# Reshaping a nanobody against a cyanobacterial DUF1816 protein

Our target was a DUF1816 domain-containing protein from Cyanophyceae, possibly just one domain of it. The site combined a stretch of beta sheet, including an exposed strand edge, with the helical surface beside it.

Here is the target: MEKAATDWWAEITTMSPRCIYYFGPFETIDEAKAAYPGYVKDLDGEGAKGIIVVIQRCQPKELTICEDEGI

And here is the starting binder, a nanobody: QWQLVESGGGLVQAGGSLRLSCTASGFTVSDYVMGWYRQTAGNEREWVAFIRIDGRTRYADSVKGRFTISRDNAKNTVYLQMNSLKPEDTAVYYCATSEDYVFTVDGEGLYWGQGTPVTVSS

Predicted structure:
Amino acid sequence: MEKAATDWWAEITTMSPRCIYYFGPFETIDEAKAAYPGYVKDLDGEGAKGIIVVIQRCQPKELTICEDEGI
Amino acid sequence: QWQLVESGGGLVQAGGSLRLSCTASGFTVSDYVMGWYRQTAGNEREWVAFIRIDGRTRYADSVKGRFTISRDNAKNTVYLQMNSLKPEDTAVYYCATSEDYVFTVDGEGLYWGQGTPVTVSS
């Protein structure tokens, strides 16, 4: 059975909008830790609220998952 | 000074249930994102769940539908209800929080408890 290596990701969850964002993959935790502040700054600049970052090994299926709200 | 004390770990049969508790001192749990992590021997800690200030929760895929994080603000305590336990859930379970809402497995910027061991026997 094939098994892909699990890489490091920055999973960023927001309250408003209600989204989950995955940024990566990164080879090391230090690369992920160096990268996430830029992504947080971008999301904050777009008005995102309630930002939580989880840095872990994982295999995301989708890179952005949001609850829709109409414009 | 911030402290977290986990309790409620023990030995349980596969398919069983266990509730872990995490009592905080020095801060109010409802003011911060609270999380649970676990670590098996020889492995990195892995994230299990968090509860946001507004009460919304999120879970790692490996525990979705089996574990529930909650809190009792009057007791300044966070819980992890673990149901349908499997041998692979055997680990030391840690409660954690972060001042900057960043949760990394290497513990940088996190406050951790001493952990509570859980063993799930077949």

Numbering runs sequentially along each chain, with no antibody scheme. Every complex was modeled, and every binding outcome was predicted from those models rather than measured.

At the start, the binder's CDR3 loop paired backbone to backbone with target V53 and I55, while CDR2 lay over the sheet. At each step, a script made substitutions in the best design so far, which I'll call the working design, and we'll judge each result against it.

## Step 1: F50→L + R58→S

With F50→L + R58→S in CDR2, predicted affinity was lower. Binder F50 had rested on target T13, I52 and V54, while R58 formed a salt bridge with target E11, touched I20 and hydrogen-bonded to Y22. The variant could not be placed reliably, and either smaller side chain might have been responsible.

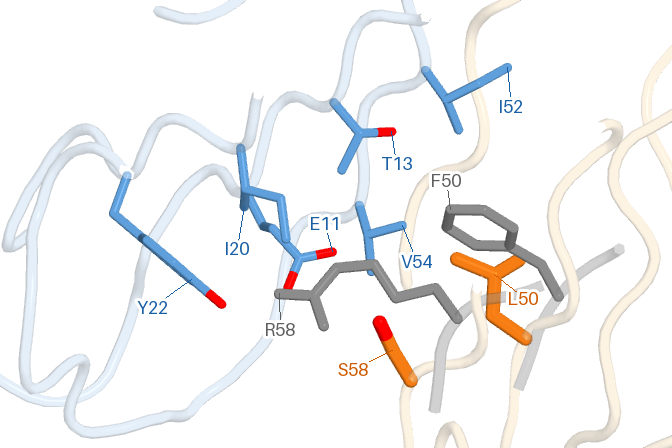
F50→L + R58→S near target E11, Y22, I52 and V54, with old side chains gray, new ones orange and target residues blue. Dashes in these pictures mark polar contacts in a single prediction; the text goes by what most predictions agree on, which may be fewer bonds.

## Step 2: V105→Q

V105→Q, in CDR3, was predicted to be helpful and entered the working design. Valine had touched only target W8. Glutamine kept that contact, added target Q56, paired its backbone with I55 and hydrogen-bonded to the backbone of R57. A longer, polar side chain apparently suited this end of the strand, although binder E44 lost touch with target W8.

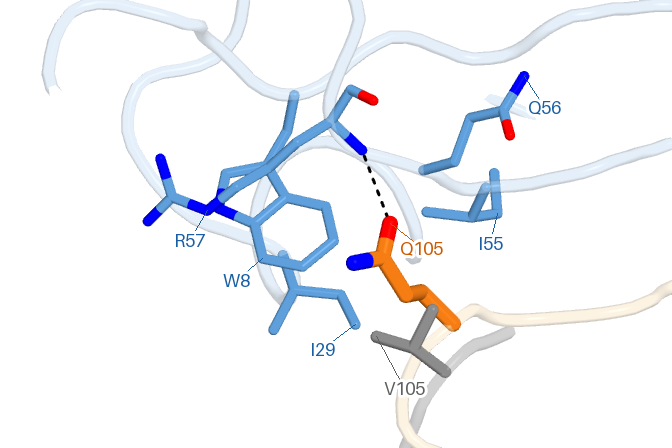
V105→Q beside target W8, I55, Q56 and R57.

## Step 3: F103→V

F103→V left predicted affinity about the same, so phenylalanine stayed. Either residue bonded to target V53 and I55 through its backbone, which may explain why the ring was dispensable. Elsewhere, binder R52 traded a hydrogen bond to target G50 for a salt bridge with E11, and binder E44 lost its bridge to target R57.

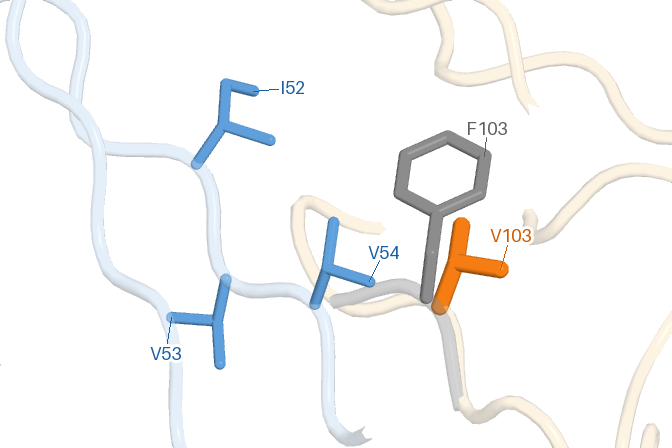
F103→V alongside target I52, V53 and V54.

## Step 4: T104→F + D106→N

After T104→F + D106→N, predicted affinity was much higher, and both were carried forward. Threonine had lain against target K33 and I55; phenylalanine reached Y36 as well, plausibly filling a hydrophobic space between helix and strand. Asparagine stayed against target I29 but gave up aspartate's salt bridge with K33.

The binder also shifted. Its R52 left target G50 to bond with E11 and Q56, its I53 replaced V33 against target I52, and its E44 parted from target R57. We can't credit either substitution alone.

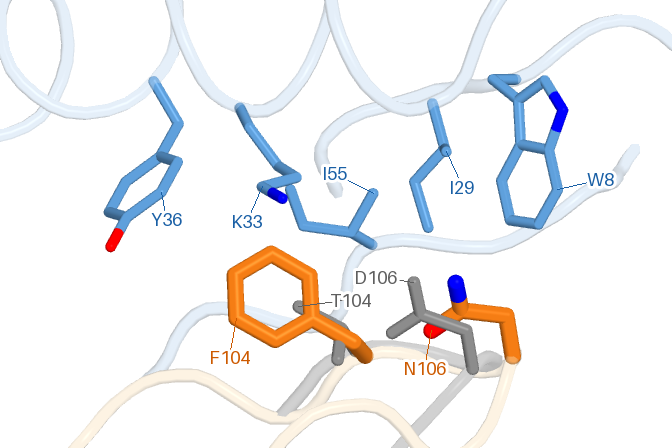
T104→F + D106→N among target I29, K33, Y36 and I55.

## Step 5: N106→W

N106→W was predicted to be very harmful. Asparagine had sat against target I29 on the helix, and with tryptophan no dependable binding arrangement emerged. Perhaps the bulky indole had too little room.

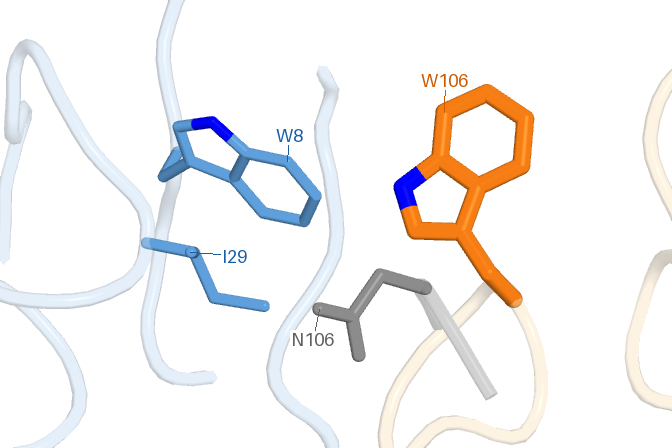
N106→W near target W8 and I29.

## Step 6: R58→N + Q105→T

R58→N + Q105→T gave much lower predicted affinity. By now, binder R58 hydrogen-bonded to target Q56 and the R57 backbone; the shorter asparagine only grazed E11 and Q56. Threonine at 105 held on to target I55 and Q56, but exchanged the bond to R57's backbone for one to I55's. Binder R52 also lost its bond to target Q56. Reduced reach at either substituted position could explain this.

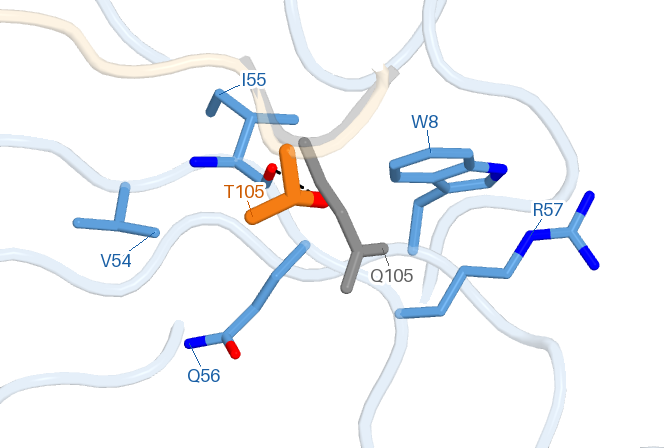
Q105→T beside target W8, I55, Q56 and R57.

## Step 7: V102→Y

For V102→Y, predicted affinity was far lower. Valine had nestled against target Y36 and V53, where helix meets strand. The variant's placement was uncertain, but a large phenol ring may have crowded that junction.

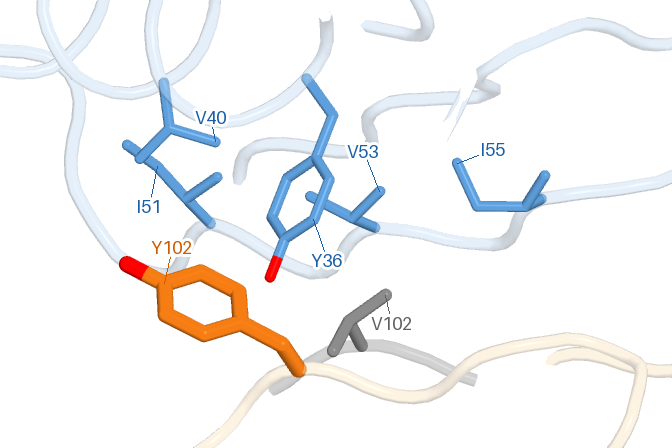
V102→Y among target Y36, V40, V53 and I55.

## Step 8: V102→S + Q105→H

Together, V102→S + Q105→H were predicted to be strongly harmful, and the complex could not be modeled with confidence. Serine would offer target Y36 and V53 less hydrophobic surface, while histidine might not reproduce glutamine's bond to the target R57 backbone. We can't separate those possibilities.

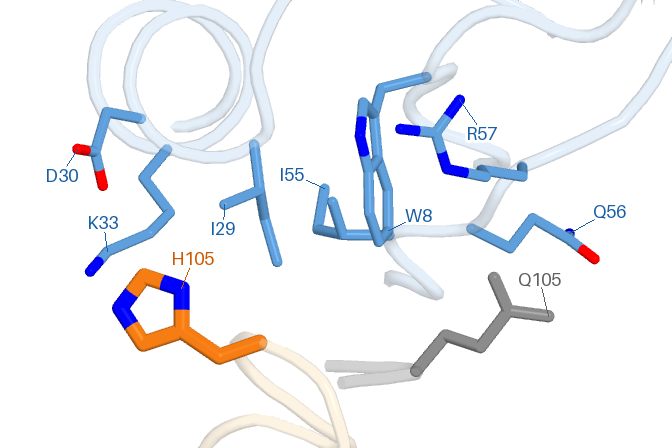
Q105→H, laid onto the earlier design's pose, near target W8, I55, Q56 and R57.

## Step 9: R56→S + F103→I

Next came R56→S + F103→I, and predicted affinity was much lower. Binder R56 had formed a salt bridge with target E11 and leaned on I20; serine made no lasting contact. Isoleucine preserved the backbone pairing at 103, while binder R52 lost its bond to target Q56. The contacts suggest the missing arginine mattered, though it was never changed alone.

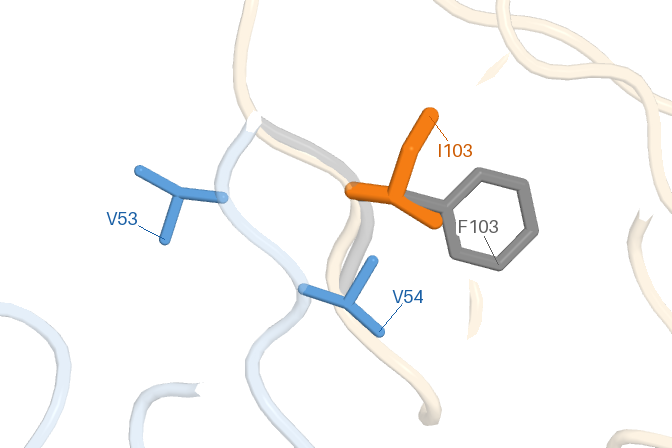
F103→I next to target V53 and V54.

## Step 10: R52→F + Q105→V

The pair R52→F + Q105→V was predicted to be very harmful, leaving no trustworthy pose. Phenylalanine could supply neither arginine's salt bridge with target E11 nor its hydrogen bond to Q56. Valine reversed the substitution from step 2, so both changes may have contributed.

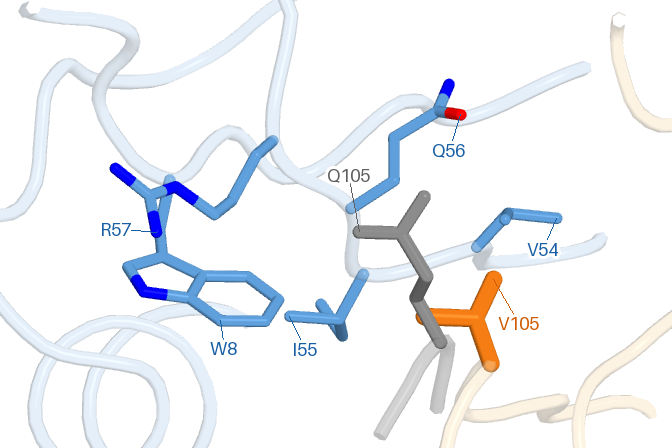
Q105→V near target W8, I55, Q56 and R57.

## Step 11: F103→A

With F103→A alone, predicted affinity was far lower. Backbone pairing with target V53 and I55 survived, although binder R58 lost its bond to the target R57 backbone. The local contacts don't explain so large a drop. Since valine was tolerated in an earlier working design, this position may need a residue that favors an extended strand more than alanine does.

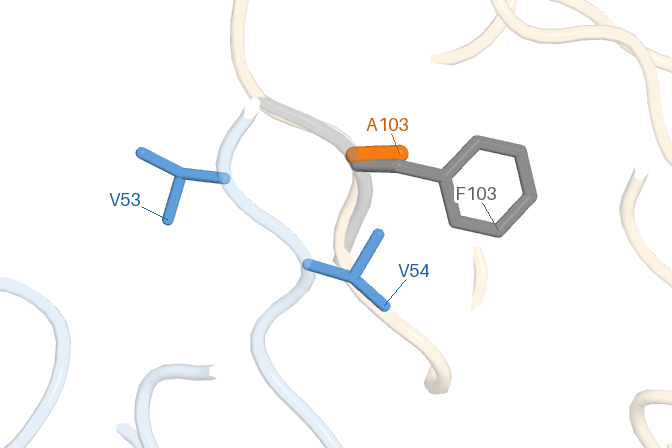
F103→A alongside target V53 and V54.

## Step 12: R52→E + F104→D

R52→E + F104→D was predicted to be severely harmful, and the binder found no convincing placement. Glutamate would face target E11 with a like charge, where arginine had been attracted. Aspartate would put a charge where the ring had covered target K33, Y36 and I55. Either could be costly, despite the nearby lysine.

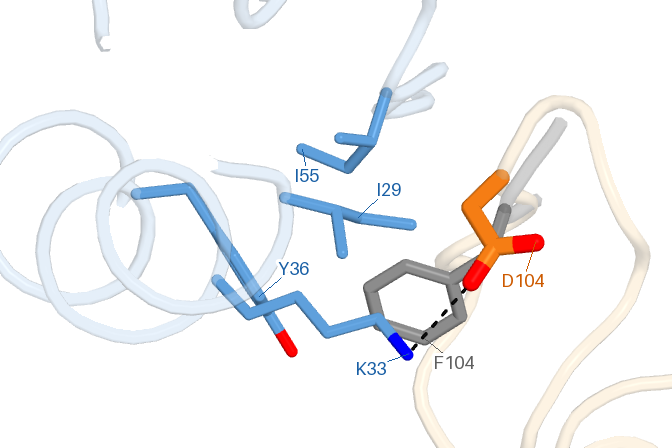
F104→D among target I29, K33, Y36 and I55.

## Step 13: F103→I + Q105→Y

Combining F103→I + Q105→Y made predicted affinity much lower. The original residues had paired with the target strand at V53 and I55, but the variant's contacts could not be read reliably. Isoleucine had preserved that pairing in step 9, which cast some suspicion on tyrosine.

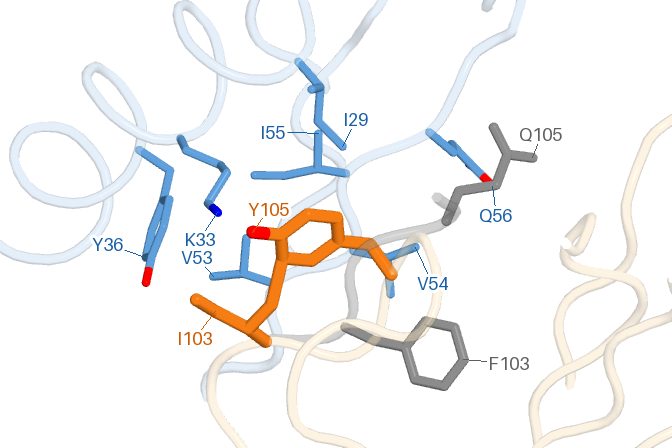
F103→I + Q105→Y near target V53, V54, I55 and Q56.

## Step 14: I53→L + Y101→M

The binder substitutions I53→L + Y101→M were predicted to be harmful. Leucine still touched target I52. Methionine kept target V40 and the backbone bond to V53, but lost tyrosine's packing against Y36 and V53, suggesting that a broad ring covered this patch better. Binder R52 also lost its hydrogen bond to target Q56, and binder R56 its salt bridge with target E11, so the cause remained unresolved.

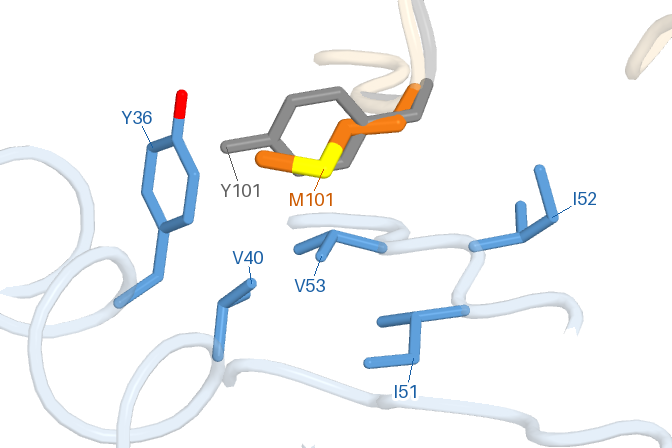
Y101→M beside target Y36, V40 and V53.

## Step 15: Q105→Y

On its own, Q105→Y gave far lower predicted affinity and no reliable complex. Tyrosine may have been too bulky and rigid to follow target I55, Q56 and R57 as glutamine had. This substitution could therefore have sufficed for the drop in step 13.

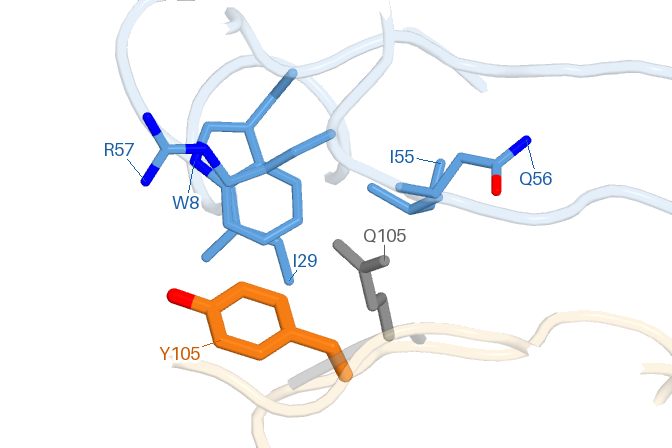
Q105→Y near target W8, I55, Q56 and R57.

## Step 16: R56→S + Y101→D

R56→S + Y101→D was predicted to be highly harmful. Serine again let go of target E11 and I20. Aspartate kept the backbone bond to target V53 but lay against I52 instead of Y36, V40 and V53, as one might expect of a charge avoiding a hydrophobic patch. The binder shifted too: its R52 and R58 lost their bonds to target Q56, and its V33 replaced I53 against target I52.

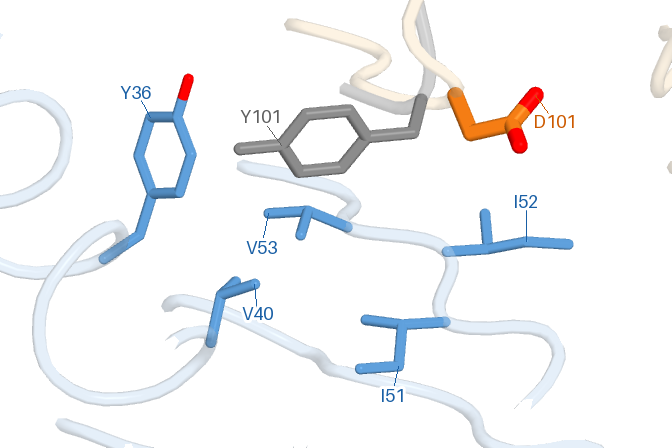
Y101→D among target Y36, V40, I52 and V53.

## Step 17: R52→H + Q105→P

With R52→H + Q105→P, predicted affinity was much lower, and the pose was uncertain. Histidine, shorter and mostly neutral, would probably replace arginine poorly against target E11 and Q56. Proline lacks a backbone NH and restricts the chain, so it may have disrupted pairing with target I55.

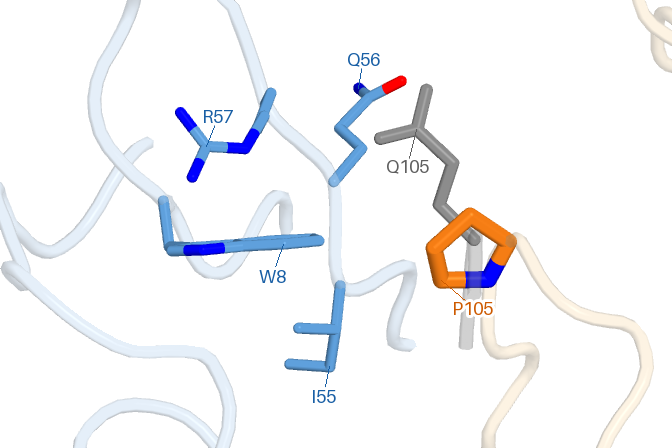
Q105→P beside target W8, I55, Q56 and R57.

## The resulting design: T104→F + V105→Q + D106→N

The best design overall came from step 4 and carried T104→F + V105→Q + D106→N. Its interface was modeled confidently, and its predicted affinity was much higher than the starting nanobody's.

Here is its sequence: QWQLVESGGGLVQAGGSLRLSCTASGFTVSDYVMGWYRQTAGNEREWVAFIRIDGRTRYADSVKGRFTISRDNAKNTVYLQMNSLKPEDTAVYYCATSEDYVFFQNGEGLYWGQGTPVTVSS

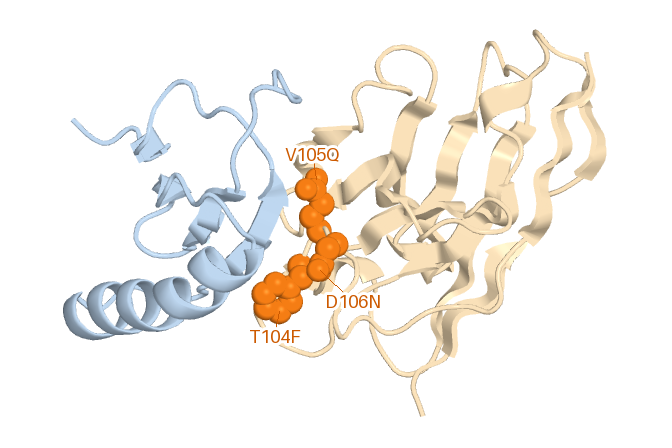
The whole final complex, target pale blue and binder pale orange, with side chains that differ from the start as orange spheres.

So what did this target want? The predictions favored a CDR3 that extended the target's sheet, with binder positions 101, 103 and 105 pairing to target V53 and I55. Toward the helix, they favored aromatic rings at binder 101 and 104 and a compact valine at 102. Position 103 took phenylalanine or, earlier, valine, and 105 did best with glutamine. Binder N106 and E108 met target I29 and K33, respectively.

In CDR2, the predictions favored keeping arginines at 52, 56 and 58 for target E11, Q56 and the R57 backbone, with hydrophobic binder F50 and I53 over target V54 and I52. That advice, like the preference for rings at 101 and 104, rested on paired substitutions.

As for what to avoid, single substitutions argued against large aromatics at binder 102, 105 and 106, and alanine at 103. Less directly, the predictions also disfavored acidic residues at 52, 101 and 104, and proline in the pairing strand.